# Nanobody variants against a putative Euphorbiaceae glycosyltransferase

The target is a putative glycosyltransferase from Euphorbiaceae, or possibly one domain of it.

Target sequence: MAASIPFISALFLLTLISQGHCQCDNVSNFIISQSQTGQKIANKTEWNVTIKNDCLCTRGEIKLDCTGFQNAENTDPSVLKVIGNECLINNGGVLHGFESFSFTYAWYTQFQFKAKDSSVECS

Starting nanobody, numbered sequentially along the chain: EVQLVESGGGVVQPGGSLRLSCVASRILVSLHNMAWYRQTPGNQRDWLATILTDGGTMYADSVKGRFTVSRDNAKNTVYLQMNSLRPEDTALYYCRDNPWNYWGQGTLVTVSS

Backbone model:
């Protein structure tokens, strides 16, 4: 009877591995973090924002909710493009599994970004 | 770690031309959007031009028609061709790796008569 426990445990582990990396949707599994760069632009604090795709699937056309976002820098539109209340990052380019993308902005206060949309390709 | 090294700056008369180079290591310039910025004495970096992974280019209005960004994938190098230079183009010029936010140390361009 002792041999059945290791076999059951290995089967459960394989099942968990195969299921754990296919659960991201168009807004889930983005980790957004910020830190001050240490620079000021026209007396406004500059922030470095990092967005990590915490999913095995490739994400593209990544959009953030940018309602109320303000920025004193002349930012490259292929890095961060504000369109109405959305920001398109990376010119709509993809982040492969577990890749990160970074941009900076400068303002009087820290802005809280959240993911609003993306495409997801798991194959 | 990623390293970007700009070169090609110098002193040039108004109306002159320069070509800047940005040699990259530990990234492939073919796989990252790459950009040029400049910084004037006011310590603000202004975006100038971007070359996208698909070969598309984008320019700030202030340099459109005078500057051209390009790359040579075999040499892992991005270029900025600057024509019809004006005194207001005097600045420290940087290249940037857009996905990972790495910057070079810059190359100085001085446009004076």
């Amino acid at each position: 009877m002792a041999a059945s426990i290791p076999f059951i445990s290995a089967l459960f582990l394989l099942t968990l591995i195969s299921q754990g990396h296919c659960q991201c949707d168009n807004v889930s599994n983005f980790i957004i973090s910020q830190s001050q760069t240490g620079q000021k632009i026209a007396n406004k604090t500059e922030w470095n924002v990092t967005i990590k795709n915490d999913c095995l699937c490739t994400r593209g056309e990544i959009k953030l909710d940018c309602t109320g976002f303000q920025n004193a820098e002349n930012t490259d539109p292929s890095v961060l493009k504000v369109i109405g209340n959305e920001c398109l990052i990376n010119n709509g380019g993809v982040l492969h599994g577990f890749e990160s993308f970074s941009f900076t902005y400068a303002w009087y206060t820290q802005f809280q970004f959240k993911a609003k949309d993306s495409s997801v390709e798991c194959s | 770690e990623v390293q970007l090294v700009e070169s090609g700056g110098g002193v040039v008369q108004p109306g002159g031309s320069l070509r800047l180079s940005c040699v990259a290591s530990r990234i492939l310039v073919s796989l990252h959007n790459m950009a040029w910025y400049r910084q004037t004495p006011g310590n603000q970096r202004d975006w100038l031009a971007t070359i996208l992974t698909d070969g598309g280019t984008m320019y700030a209005d202030s340099v459109k028609g005078r500057f051209t960004v390009s790359r040579d994938n075999a040499k892992n190098t991005v270029y900025l061709q600057m024509n019809s230079l004006r005194p207001e183009d005097t600045a420290l010029y940087y290249c940037r790796d857009n996905p990972w936010n790495y910057w070079g140390q810059g190359t100085l361009v001085t446009v004076s008569s």

Every structure and outcome described here was predicted by computation, and none was measured.

## 1. L52Y/R96Q

L52Y/R96Q ranked far lower than the starting design, the first incumbent. The binder's Leu52, in CDR2, had grazed target Ser78 and Asn91, while Arg96, in CDR3, lay lightly against target Val79, Ser102 and Phe103. The variant had no reliable pose, so added bulk at 52 could not be separated from lost charge at 96.

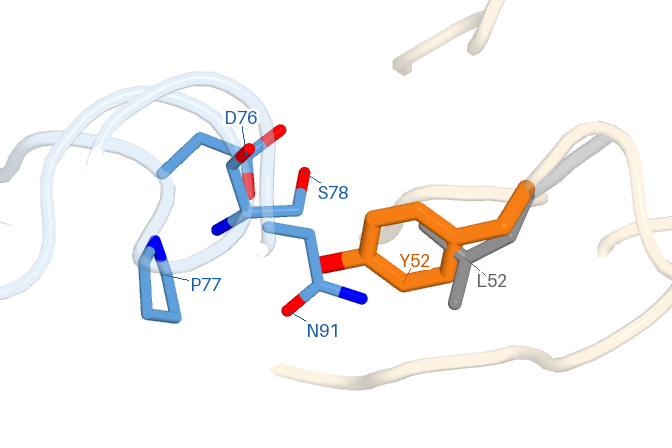
L52Y laid onto the incumbent's pose near target Asp76, Pro77, Ser78 and Asn91, with the old side chain gray, the new one orange and target residues blue. These views use one predicted model apiece and draw its polar contacts as dashes; the text counts only contacts that most of the models share.

## 2. T50Y/R96W

With T50Y/R96W, predicted affinity decreased sharply. The binder's Thr50, in CDR2, had hydrogen-bonded to Asp76 in a target loop. Tyrosine carries its hydroxyl much farther out and probably could not reproduce that bond, but tryptophan also added bulk at 96, and no convincing complex emerged to distinguish the effects.

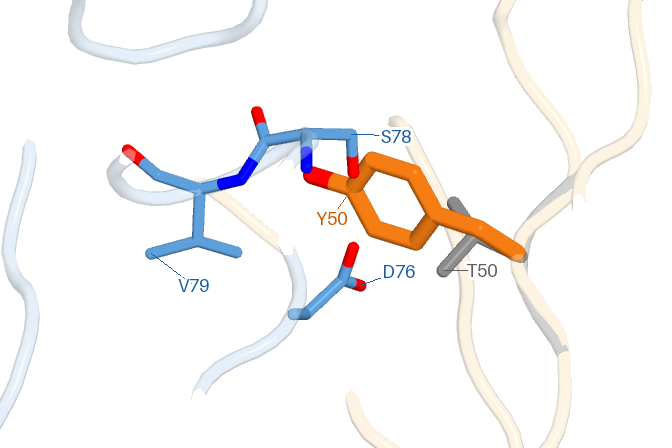
T50Y on the incumbent's pose, with target Asp76, Ser78 and Val79.

## 3. N98D/N101L

The CDR3 pair N98D/N101L underperformed badly in silico. The binder's Asn98 had hydrogen-bonded to target Asp76 and packed against Val79, and its Asn101 had hydrogen-bonded to target Asn48. The new pose was uncertain, though an aspartate so near Asp76 could plausibly be repelled.

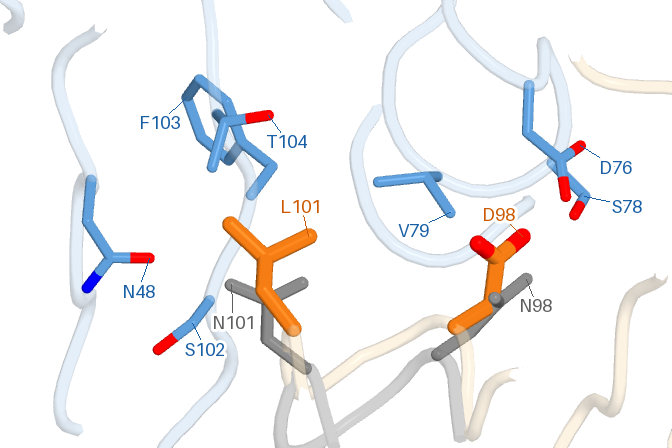
N98D/N101L on the incumbent's pose, with target Asn48, Asp76, Val79 and Ser102.

## 4. A35D/T50E

A35D/T50E was expected to reduce affinity greatly and gave no dependable pose. The binder's Ala35, in CDR1, had just reached target Asp76, the hydrogen-bond partner of Thr50. Bringing two more carboxylates toward that acid probably created repulsion.

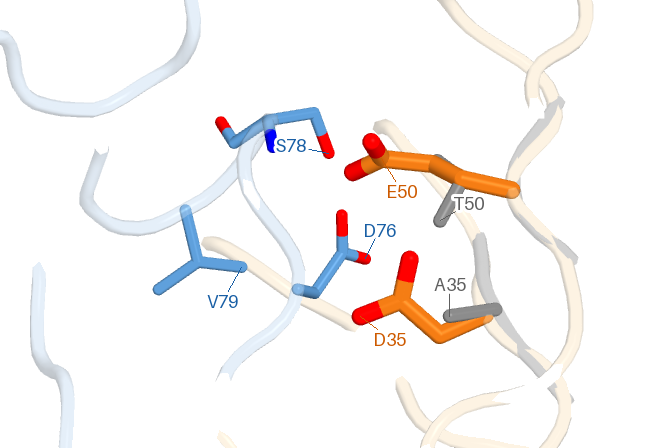
A35D/T50E on the incumbent's pose, with target Asp76, Ser78 and Val79.

## 5. R96Y

R96Y alone ranked far below the incumbent, with no settled binding mode. The arginine's slight contacts with target Val79, Ser102 and Phe103 did not explain so large a loss. Its charge, its flexibility or a role in shaping CDR3 may have mattered.

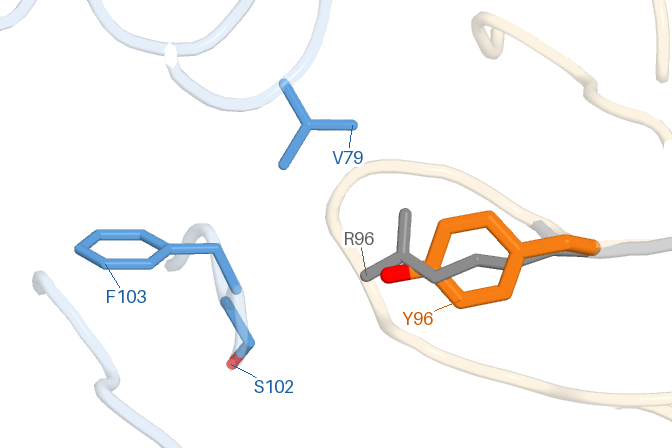
R96Y on the incumbent's pose, with target Val79, Ser102 and Phe103.

## 6. N98G/N101G

N98G/N101G outperformed the starting design in silico and became the incumbent. The binder gave up both asparagine hydrogen bonds, to target Asp76 and Asn48. Gly98 only brushed target Val79, Phe101 and Ser102, and Gly101 made no consistent contact, but framework Asp46 now packed against target Asn74. The glycines may have let CDR3 relax and the nanobody seat better, although neither could be credited individually.

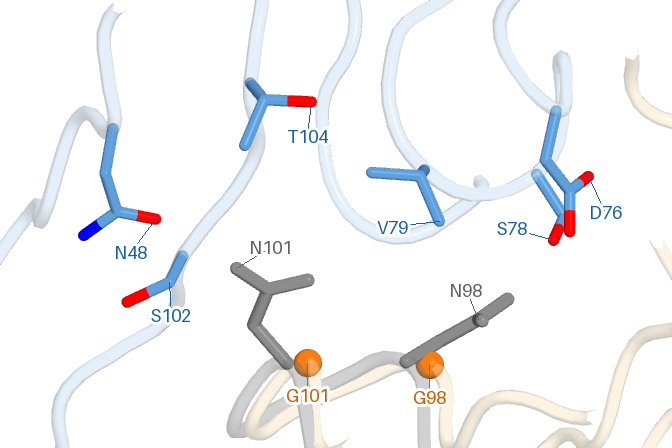
N98G/N101G, with target Asn48, Asp76, Val79 and Ser102.

## 7. A35D/T50G

Predicted affinity fell steeply when A35D/T50G was added to the new incumbent. Glycine removed the hydroxyl that binder Thr50 had offered target Asp76, while Asp35 introduced a like charge nearby. Either could have contributed, and the pose was too uncertain to tell.

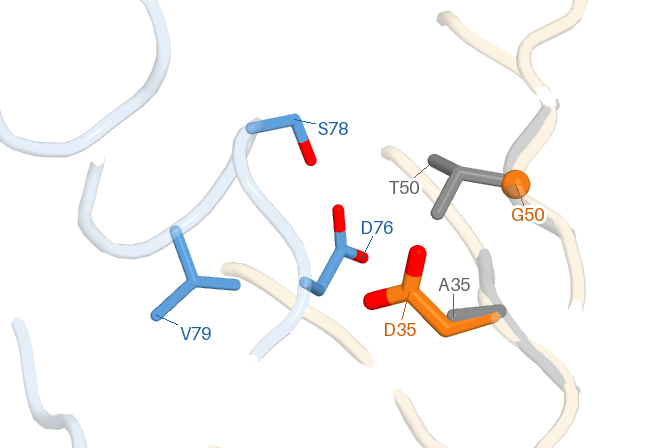
A35D/T50G on the incumbent's pose, with target Asp76, Ser78 and Val79.

## 8. R96Y

R96Y, now alongside the two glycines, again ranked far lower and yielded no trustworthy complex. The binder's Arg96 had still made only glancing contact with target Val79, Ser102 and Phe103. A presumably more flexible CDR3 had not made the aromatic ring acceptable.

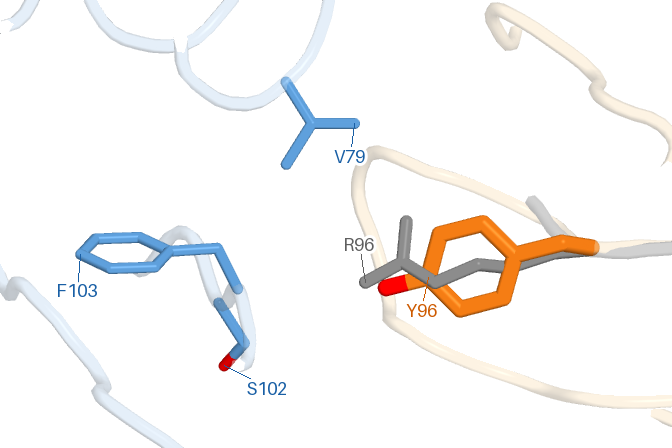
R96Y on the glycine-bearing incumbent's pose, with target Val79, Ser102 and Phe103.

## 9. R96M/P99L

R96M/P99L fell far short of the incumbent in silico. Methionine kept a long, flexible side chain at binder position 96 but removed the charge. Leucine replaced CDR3 Pro99, whose backbone had hydrogen-bonded to that of Ser102 in a target strand. Without a reliable pose, this variant alone could not show which substitution was responsible.

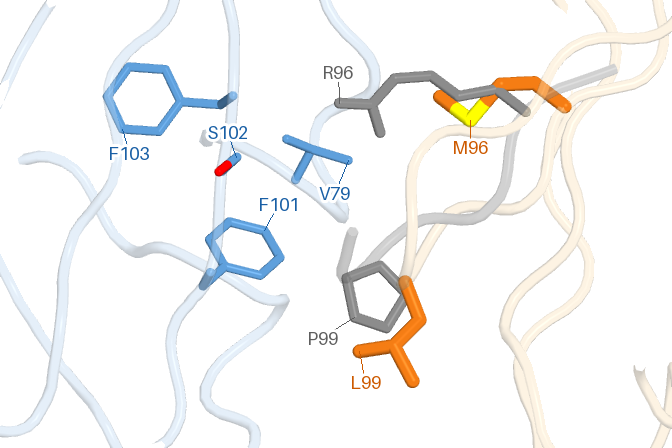
R96M/P99L, with target Val79, Phe101, Ser102 and Phe103.

## 10. T50L/W100Y

T50L/W100Y was expected to reduce affinity substantially. The binder's Thr50 had hydrogen-bonded to target Asp76, which a leucine side chain cannot do, and CDR3 Trp100 had skimmed target Ser100 and Ser102. No clear pose resulted. The missing hydroxyl was a plausible cause, but the smaller ring at 100 could also have mattered.

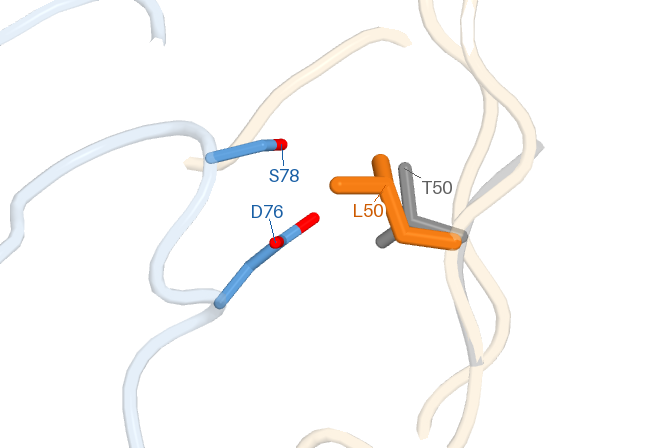
T50L on the incumbent's pose, with target Asp76 and Ser78.

## 11. A35L

The single substitution A35L ranked far lower, and the binder could not be placed with confidence. Its Ala35 had sat at the edge of target Asp76. Leucine probably crowded that spot and offered the carboxylate no polar partner.

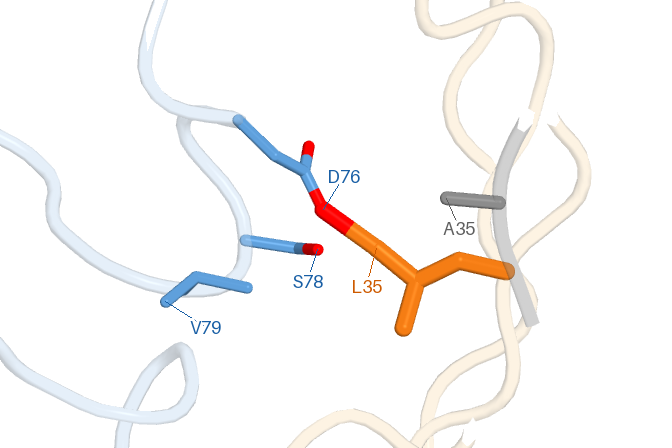
A35L, with target Asp76, Ser78 and Val79.

## 12. P99E

For P99E, predicted affinity decreased. The binder's Glu99 made only faint contact with target Phe101 and Ser102, and the backbone hydrogen bond from Pro99 to Ser102 was gone. A charged side chain was probably a poor neighbor for the phenyl ring and may have drawn CDR3 away from the strand.

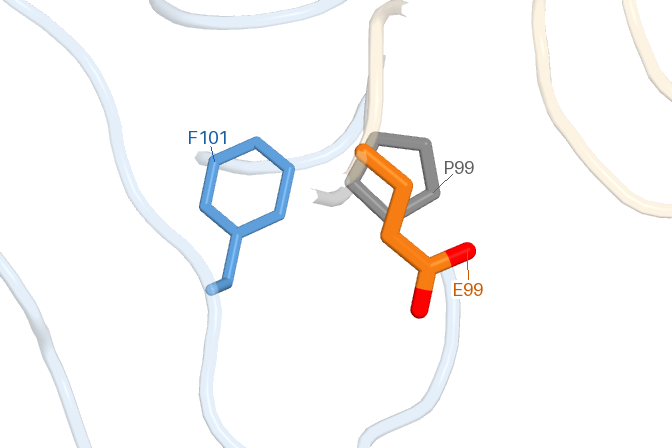
P99E, with target Phe101.

## 13. N33L

N33L underperformed by a wide margin in silico, leaving no credible pose. The binder's Asn33, in CDR1, had only grazed target Ser78, so the contacts explained little. A polar side chain may simply suit this loop better.

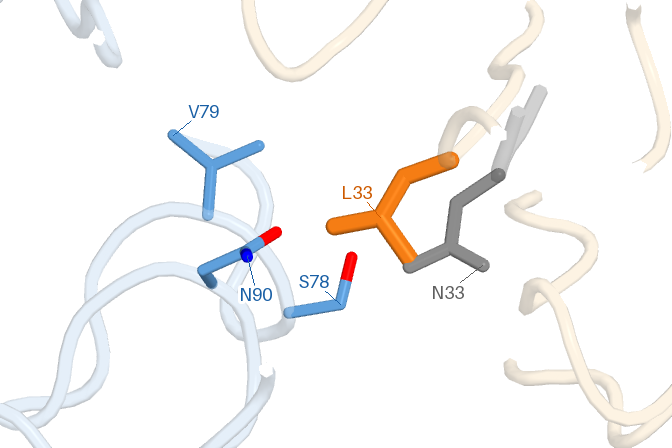
N33L, with target Ser78, Val79 and Asn90.

## 14. P99L

P99L by itself was expected to enhance affinity and joined the two glycines in the incumbent. The binder's Leu99 kept the backbone hydrogen bond to target Ser102 and added packing against Phe101, a natural partner for an aliphatic side chain. Binder Trp100 also gained a backbone hydrogen bond to Ser102, and Thr50 now packed against target Asp76. In hindsight, this pointed to R96M as the liability in variant 9.

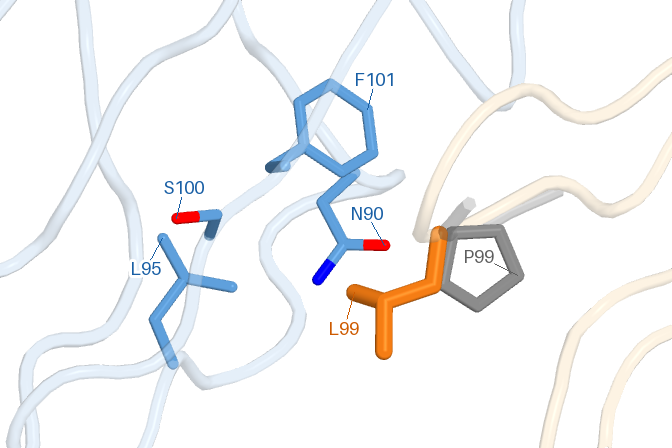
P99L, with target Asn90, Leu95, Ser100 and Phe101.

## 15. L99Y

L99Y ranked far below the leucine incumbent. The binder's Tyr99 packed against target Leu95 and hydrogen-bonded to target Glu99, but lost the Phe101 packing and the backbone bond to Ser102. Binder Trp100 lost its bond to Ser102 too, and binder Asp46 no longer packed against target Asn74. The longer side chain apparently found new partners at the cost of the wider interface.

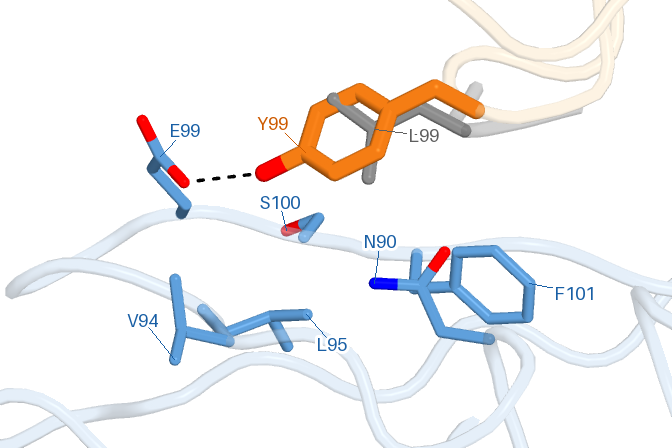
L99Y, with target Leu95, Glu99, Ser100 and Phe101.

## 16. L52E/G98S

A large decrease in predicted affinity followed L52E/G98S, with no well-defined pose. The binder's Leu52 had lightly touched target Ser78 and Asn91, and Gly98 had done the same with Val79, Phe101 and Ser102. Glutamate added charge near the loop bearing Asp76, and serine may have restricted CDR3, but neither effect was isolated.

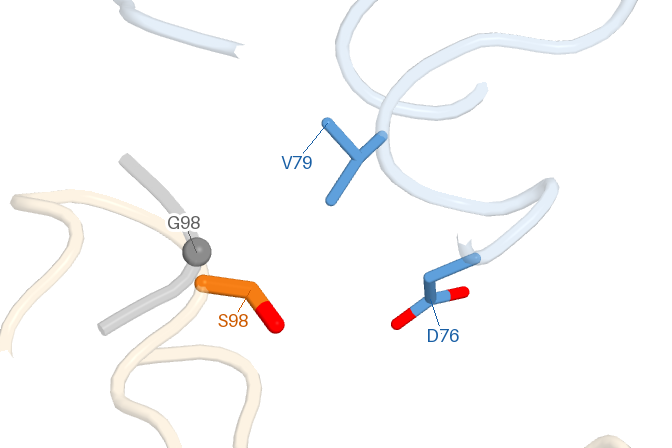
G98S, with target Asp76 and Val79.

## 17. N33H/T50D

N33H/T50D ranked far lower and produced no reliable complex. The binder's Asn33 had brushed target Ser78 and Asn90, while Thr50 both hydrogen-bonded to Asp76 and packed against it. Aspartate probably turned that pairing into a repulsion, though the bulkier histidine may have shared the blame.

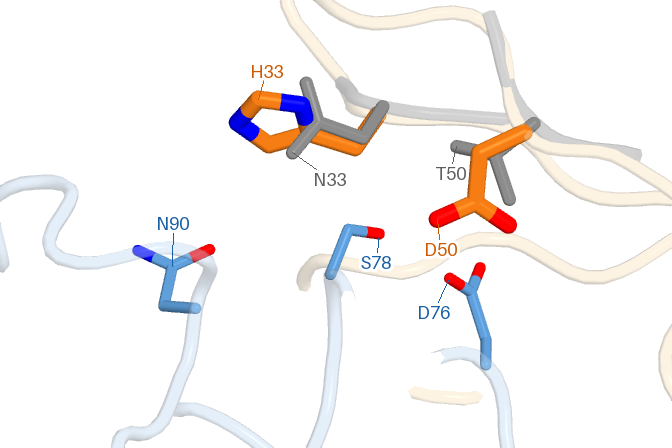
N33H/T50D on the incumbent's pose, with target Asp76, Ser78 and Asn90.

## The final design and what the target favors

The best design was variant 14, carrying N98G/P99L/N101G. It ranked far higher than the start, and its interface was predicted with moderate confidence.

Final sequence: EVQLVESGGGVVQPGGSLRLSCVASRILVSLHNMAWYRQTPGNQRDWLATILTDGGTMYADSVKGRFTVSRDNAKNTVYLQMNSLRPEDTALYYCRDGLWGYWGQGTLVTVSS

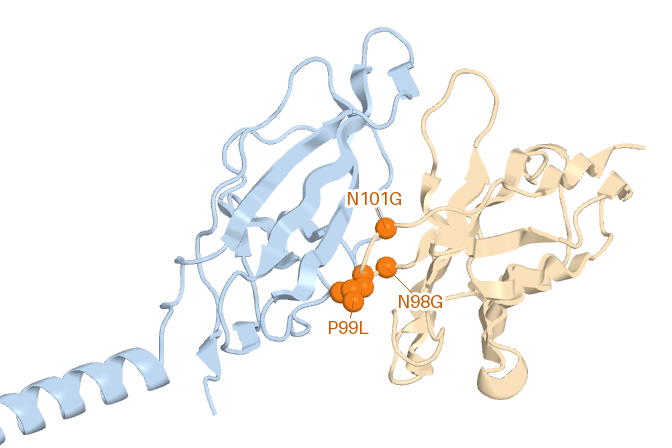
The whole final complex, with the target pale blue, the binder pale orange and the side chains that differ from the start as orange spheres.

The predictions favored small or hydrogen-bonding partners around target Asp76. Binder Thr50 and Trp47 hydrogen-bonded to that residue, and Tyr37 reached its backbone. Every replacement of Thr50 fared poorly, though always with a second substitution. Ala35 appeared to need its small size, and acids at 35, 50 or 98 occurred only in much lower-ranked variants.

Along the target strand bearing Phe101 and Ser102, the predictions favored backbone hydrogen bonding and a medium-sized aliphatic side chain. Leucine at binder position 99 provided both, outranking proline, glutamate and tyrosine, with glycines at 98 and 101 favored as a pair. Binder Trp100 added another bond to Ser102, and Arg96 hydrogen-bonded to its backbone in the final model. Aromatic or other neutral replacements for Arg96 looked best avoided, as did leucine in place of Asn33.

The binder's framework carried much of the remaining interface. Trp47 lay across target Thr75 to Pro77, Met58 of CDR2 joined it against Pro77, and Asp46 and Trp47 hydrogen-bonded to target Asn74. Binder Arg45 formed a salt bridge with target Glu46, Gln39 bonded to the target's own Gln39, and Gln44 packed against target Ile41, Glu73 and Ala106. These positions were never varied, so the predictions support keeping their chemistry without showing that it is optimal.